# Side-chain substitutions in a nanobody modelled against a PemK/MazF family toxin

The target, a PemK/MazF family toxin, has the sequence: MRKGEVWVYYDRDSQKLRPAVVVGNKLLETDNDVVIAKLTSHEPRNEYDIKLEKWKEYGLRNESTVRCSKLFTLKEHELRFYVAQIDEEMTEKIKQTITRYILD

The starting binder, a nanobody of 125 residues, has the sequence: QVQLQESGGGTVQPGGSLKLSCSAAPELTPNLAQMGWFRQAPGQEREFVAGIAMPGGTTYYADSVKGRFTISRDNAMNAVYLQMNSVKAEDTAVYYCAAFVVRRVGGKVDWYEYWGQGTQVTVSS

Structure prediction before any mutation:
């Protein structure tokens, strides 16, 4: 799994399959976790939400917003399947936005 | 009603080959986004093996099977295949076919999953 990949996982809070962006993928000998940021079909609600204007080009089926403040750690096996790849420029913007969120 | 039908499981020697098949019921065709294979060995969690996007044919593989397994599709038959080559003892598992459907309801996108009953693959001498 690489940063900028979109995967579907089972979200226990909503009891639904949800898409997410992989934003952390460092595998450690003791840990094989990934960090994801939630995707939503809603318009951006705050300065840490990024609307994916090129969602069709990425292979997404709907308008999508990355919620850079909604970060979760999952086991690699909790990701069900790959959906899409966000381009490198947007992936970098997402990473920078997450970093800003954590530091602010 | 059966949504996915799997076949092709069995016993195979290490280094050998096996082909799994899965067909999806026609009612899944609208909004069918992906089909794929998962596996579960005794005492382990179910893990992703391979997936294929139904509209575009893009394929993905778990690192443990990359270069040895190939997923393919037949859109006319709503079917996917898993060609397993150079099999190893650790490939022994129940293999599940899965189909993922995307629907937009009221401006929200929901994902639905359908699973086969599983087919046993045993790699032994």
């Amino acid at each position: 799994m690489r940063k900028g990949e979109v995967w579907v996982y089972y979200d226990r809070d909503s009891q639904k399959l949800r898409p997410a962006v992989v934003v952390g993928n460092k595998l450690l000998e003791t840990d094989n976790d990934v960090v994801i940021a939630k995707l939503t079909s809603h318009e951006p609600r705050n300065e840490y939400d990024i609307k994916l204007e090129k969602w069709k080009e990425y292979g997404l089926r709907n308008e999508s917003t990355v919620r850079c403040s909604k970060l979760f750690t999952l086991k690699e096996h909790e990701l069900r399947f790959y959906v899409a790849q966000i381009d490198e420029e947007m992936t970098e913007k997402i990473k920078q936005t997450i970093t800003r969120y954590i530091l602010d | 009603q059966v949504q996915l039908q799997e076949s092709g499981g069995g016993t195979v020697q290490p280094g050998g080959s096996l082909k799994l098949s899965c067909s999806a019921a026609p009612e899944l065709t609208p909004n069918l986004a992906q089909m794929g294979w998962f596996r579960q060995a005794p005492g382990q969690e179910r893990e992703f093996v391979a997936g294929i996007a139904m509209p575009g044919g893009t394929t993905y593989y778990a690192d443990s099977v990359k270069g040895r397994f190939t997923i393919s599709r037949d859109n006319a038959m709503n079917a996917v295949y898993l060609q397993m080559n150079s099999v190893k003892a650790e490939d022994t598992a129940v293999y599940y076919c899965a189909a993922f459907v995307v629907r937009r309801v009221g401006g929200k996108v929901d994902w639905y999953e359908y699973w086969g009953q599983g087919t046993q693959v045993t790699v032994s001498s």

Residues are numbered sequentially along each chain, without an antibody numbering scheme. Every complex described here is a model, and every binding outcome is predicted from such models rather than measured.

The site centres on the target's strands, where W7, V8, L17, F81, Y82 and V83 offer a largely hydrophobic surface. Around it lie polar target residues, including R61 and N62 in a loop, H77 in a helix and R80 in a strand. The nanobody engages the site with all three CDRs and part of its framework. Each step makes substitutions in the parent, the best design so far, and is judged against it.

## W111F

With W111F in CDR3, predicted affinity for the target is about maintained. The tryptophan lies against target V8, L17, F81 and V83. Phenylalanine keeps the first two, gives up the others and reaches P19, so a smaller aromatic ring appears to serve about equally well. The starting design remains the parent.

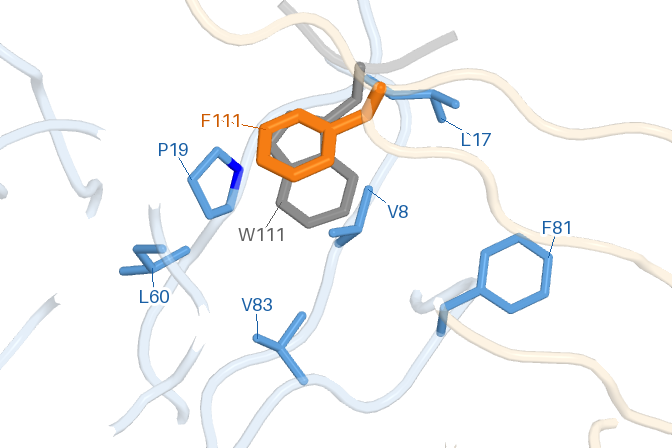
W111F beside target V8, L17, P19, F81 and V83, with the old side chain in gray, the new one in orange and target residues in blue. Only one of the repeated predictions is pictured each time, with dashes for its possible hydrogen bonds; the discussion ignores those that don't recur across predictions.

## E113V

Following E113V in CDR3, the modelled complex shows impaired binding. The glutamate rests against target L17, whereas the valine variant cannot be placed reliably. A short, branched side chain may lack the reach or polarity needed here, though that remains conjecture. The substitution is dropped.

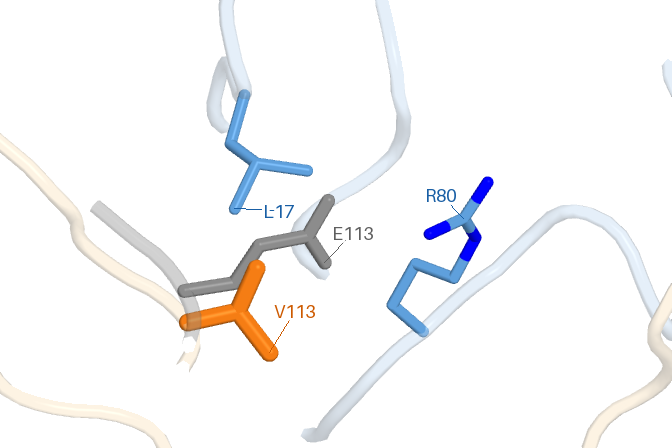
E113V with target L17 and R80.

## Y60R

As for Y60R in CDR2, predicted binding is essentially unaffected. Arginine preserves the tyrosine's contact with target Y82 and forms a salt bridge to E5, but also brings its positive charge near the target's R2. Attraction and repulsion plausibly cancel, and the parent keeps its tyrosine.

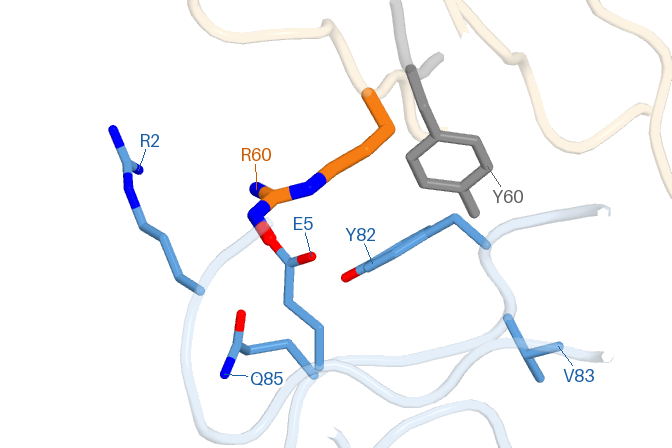
Y60R with target R2, E5 and Y82.

## R104K, K108Q and W111Q

The likely effect of R104K, K108Q and W111Q, all in CDR3, is that binding gets weaker. In the parent, R104 hydrogen-bonds to target N62, K108 has no consistent partner, and W111 covers the hydrophobic patch around target V8. The variant yields no dependable binding mode. Replacing an aromatic ring with a polar amide is a reasonable suspect, but the three effects cannot be separated. None is retained.

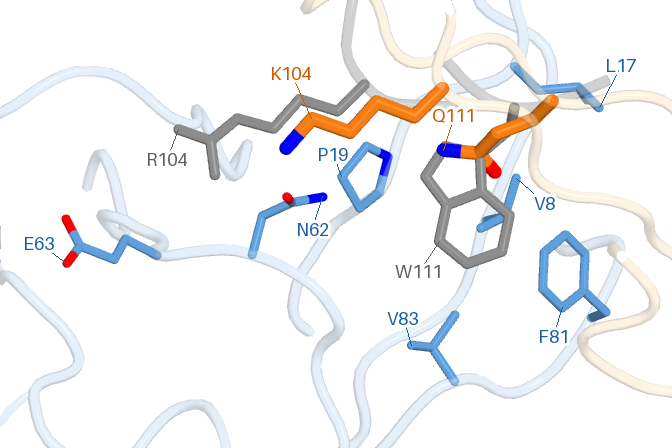
W111Q and R104K with target V8, L17, N62, F81 and V83.

## A33F, D110H and Y112E

Combining A33F in CDR1 with D110H and Y112E in CDR3 leaves the complex's predicted stability about unchanged. Where alanine only grazes target R61, F33 reaches target F81 and V83. H110 forfeits the salt bridge to target K16, and position 112 stays marginal to target L17. The binder also shifts, separating its F48 from target W7 and its V102 from target R61, while its R104 approaches that like-charged arginine. Gains and losses seem to balance, and the parent stands.

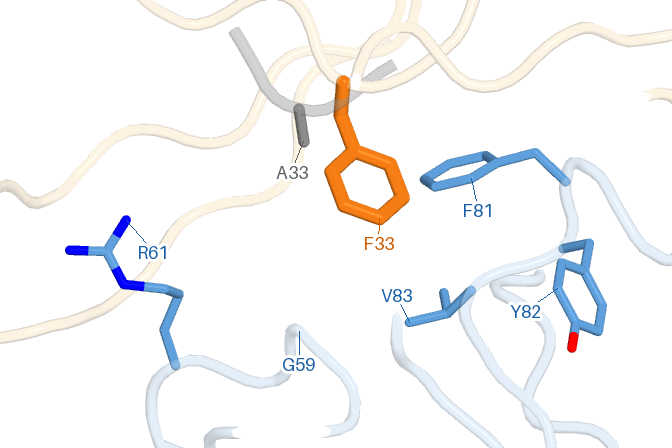
A33F with target R61, F81, Y82 and V83.

## Q34W

In the model, Q34W in CDR1 renders the binder less sticky toward the target. The glutamine touches target F81 and hydrogen-bonds to the backbone of Y82. With tryptophan, no trustworthy arrangement emerges, perhaps because the indole is too bulky to sit so near the strand. Glutamine stays.

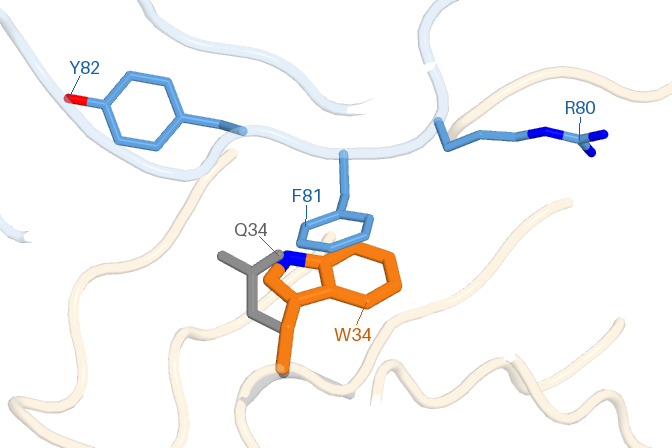
Q34W, with the variant laid onto the parent's pose, beside target R80, F81 and Y82.

## F100L

With F100L in CDR3, predicted affinity is improved. Phenylalanine contacts target R80 and F81, while leucine contacts V8 and F81. Binder A98 now meets target F81 too, as binder Q34 and W111 lose touch with it. The smaller, more flexible side chain seems to fit this hydrophobic surface better. This variant becomes the parent.

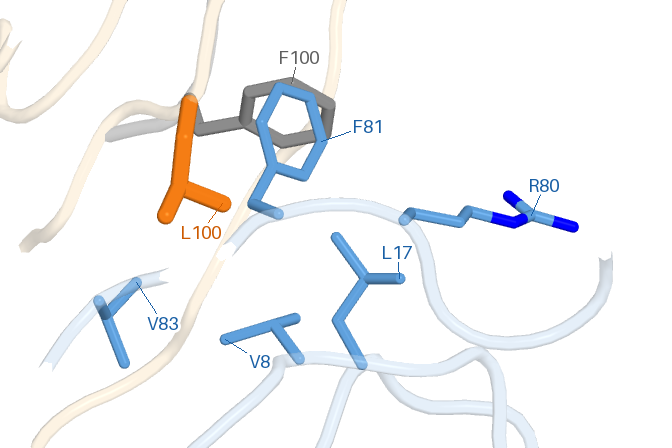
F100L with target V8, R80 and F81.

## V109D

Following V109D in CDR3, the complex shows improved binding in the prediction. Valine merely rests against target N62, whereas aspartate hydrogen-bonds to it and forms a salt bridge with target R61. Binder R104 also hydrogen-bonds to N62, and binder D63 pairs with target R2. A polar side chain plausibly suits this polar loop better than valine does. D109 is carried forward.

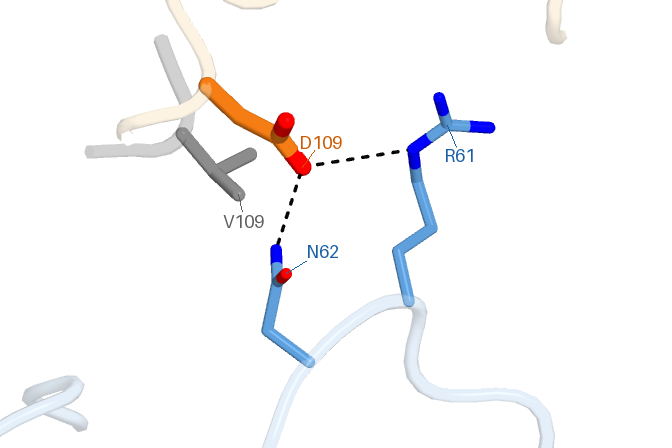
V109D with target R61 and N62.

## Q34A

In the case of Q34A in CDR1, predicted binding improves. The parent's glutamine contacts target F81, V83 and the Y82 backbone, and alanine keeps only F81. Elsewhere, binder A53 meets target V83, while binder P55 and the L32 backbone engage target R61. Contacts with target H77, E5 and R2 lapse. Together with the tryptophan result, this suggests that a small residue lets neighbouring loops settle against the target, outweighing a lost hydrogen bond. A34 enters the parent.

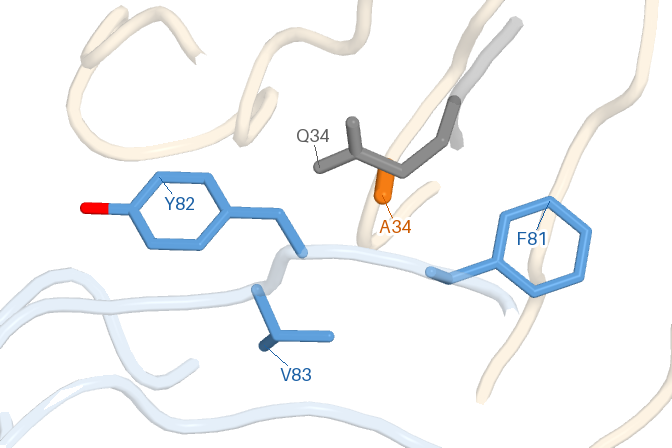
Q34A with target F81, Y82 and V83.

## L32D, T59V and R104N

The likely effect of L32D in CDR1, T59V in CDR2 and R104N in CDR3 is that binding gets much weaker. Position 32 loses its backbone hydrogen bond to target R61, and position 59 its faint contact with target Y82. Asparagine at 104 keeps none of the arginine's contacts with target S41, N62 and the E63 backbone, and binder G107 releases target S41. New contacts with target E5, N62 and R80 do not appear to compensate. A looser hold on the target's loops may explain the decline, but no single substitution can be blamed. All are discarded.

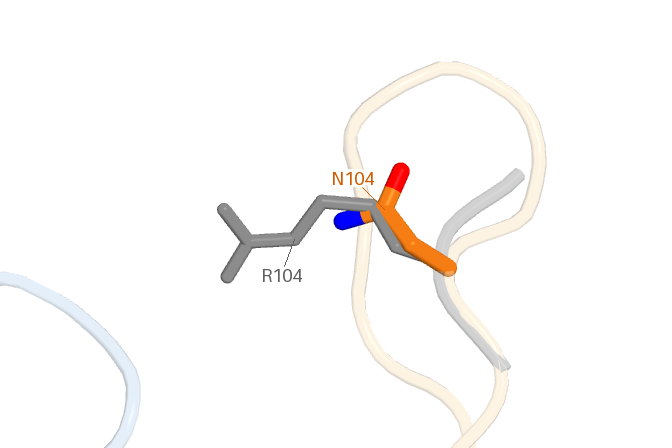
R104N, with the parent laid onto the new pose and no target residue near enough to draw.

## A53L, W111Y and Y112H

Together, A53L in CDR2 and W111Y and Y112H in CDR3 are predicted to stabilize the complex. Each position keeps its target partners: V83 for 53, V8, L17 and P19 for 111, and a glancing contact with L17 for 112. Binder E45, Y60 and R104 engage target H77, E5 and N62, respectively, while binder L32 and P55 leave target R61 and R104 leaves the target's E63 backbone. Leucine may cover V83 more fully than alanine, but the contacts do not single out a cause. All three substitutions pass into the parent.

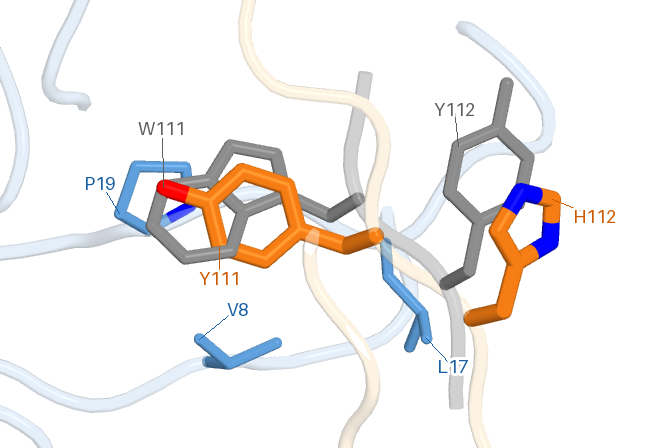
W111Y and Y112H with target V8, L17 and P19.

## Y111V

Y111V in CDR3 is expected to render the binder far less sticky toward the target. Tyrosine spans target V8, L17 and P19, whereas valine meets target Y10 in a different binding arrangement. Since tryptophan, phenylalanine and tyrosine are all accommodated, this patch appears to need a broad ring, with hydrophobicity alone being insufficient. Tyrosine is kept.

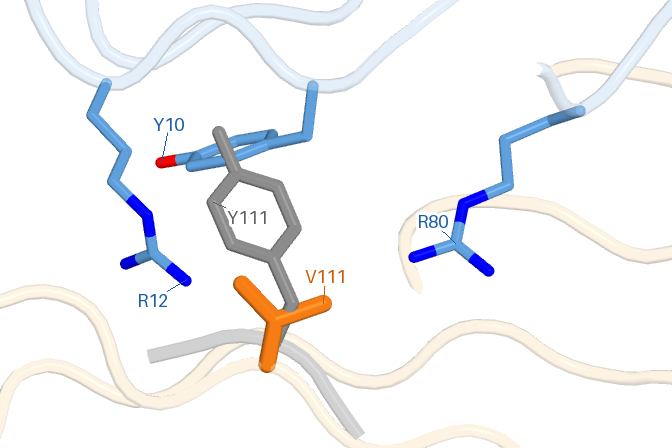
Y111V, with the parent laid onto the new pose, beside target Y10, R12 and R80.

## R104V

With R104V in CDR3, predicted affinity is worsened. Valine cannot reproduce the arginine's hydrogen bond to target N62 and finds no lasting partner. Binder D109 also loses its bond to N62, although the binder's G107 backbone gains one. Arginine's length and hydrogen-bond donors probably help secure this loop, and the parent retains it.

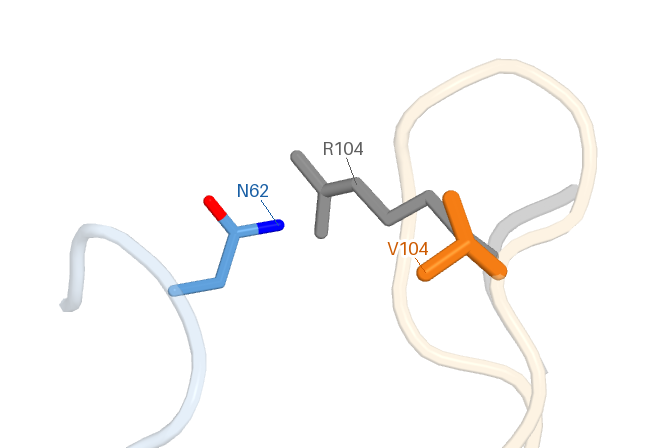
R104V with target N62.

## D109E

Following D109E in CDR3, the modelled complex shows essentially unchanged binding. In this parent, aspartate hydrogen-bonds to target N62 but no longer forms the salt bridge with R61. The longer glutamate lies against both residues without that hydrogen bond, apparently an even exchange. Aspartate remains.

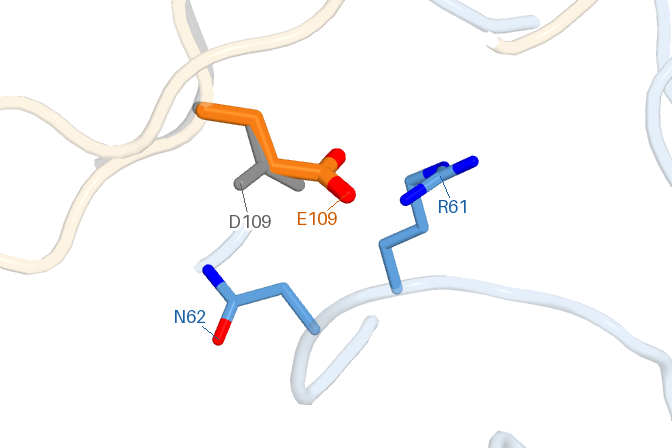
D109E with target R61 and N62.

## D109A

Turning to D109A in CDR3, predicted binding is largely unaffected. Alanine hydrogen-bonds to target N62 through its backbone, and binder R104 gains a bond to the backbone of target R61. The acidic group therefore seems dispensable in this parent, and the earlier gain may partly reflect the removal of valine. The parent is unchanged.

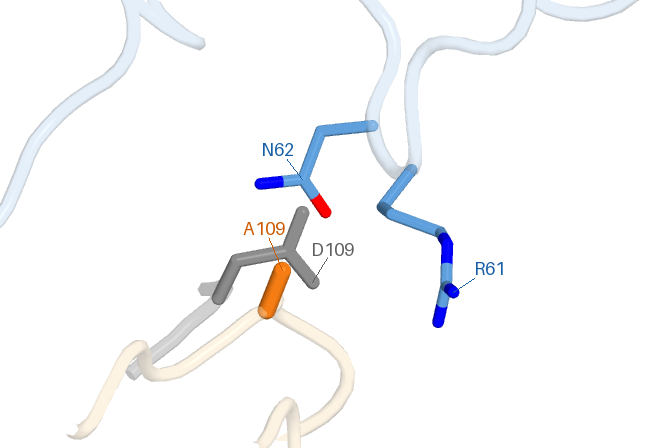
D109A with target R61 and N62.

## L53D

The likely effect of L53D in CDR2 is that binding gets far weaker. Leucine lies against target V83, whereas aspartate holds no persistent contact, and an added contact between binder D109 and target N62 does not make up the loss. A carboxylate is costly to strip of water and probably gains little from a nonpolar neighbour. Leucine is retained.

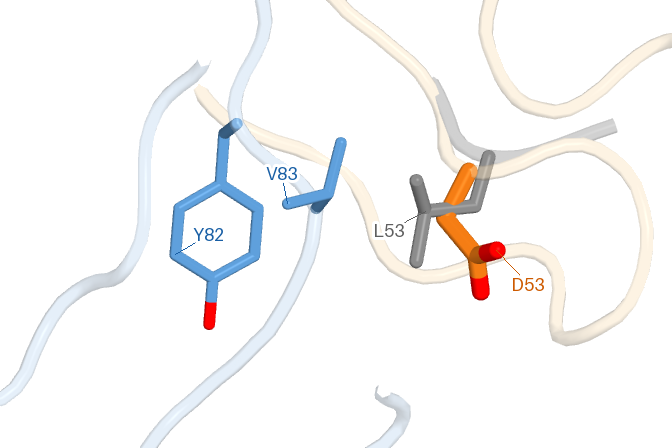
L53D with target Y82 and V83.

## The resulting design and the target's preferences

The best design carries Q34A, A53L, F100L, V109D, W111Y and Y112H. It is predicted to bind far better than the starting nanobody, with a confidently modelled interface.

Its sequence is: QVQLQESGGGTVQPGGSLKLSCSAAPELTPNLAAMGWFRQAPGQEREFVAGILMPGGTTYYADSVKGRFTISRDNAMNAVYLQMNSVKAEDTAVYYCAALVVRRVGGKDDYHEYWGQGTQVTVSS

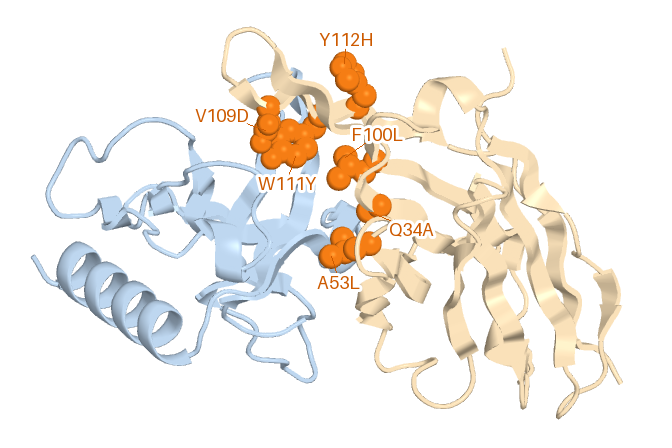
The whole final complex, with the target in pale blue, the binder in pale orange and side chains that differ from the start as orange spheres.

The predictions favor close nonpolar coverage of the target's strands: an aromatic ring at binder position 111 over target V8, L17 and P19, leucine at 100 against target V8 and F81, and a hydrophobic residue at 53 against target V83. At 34, beside target F81, they favor a side chain as small as alanine.

Around this core, the models favor arginine at binder position 104 for hydrogen bonding to target N62, while 109 accepts aspartate, glutamate or alanine. Binder E113 lies against target L17 and F81 and forms a salt bridge with R80, and binder Y60 contacts target E5, W7 and Y82. The framework's F38, E45 and F48 meet target R80, H77 and W7, though these positions are not varied.

The changes to avoid, on these predictions, are tryptophan at binder position 34, aspartate at 53, and valine at 104, 111 or 113.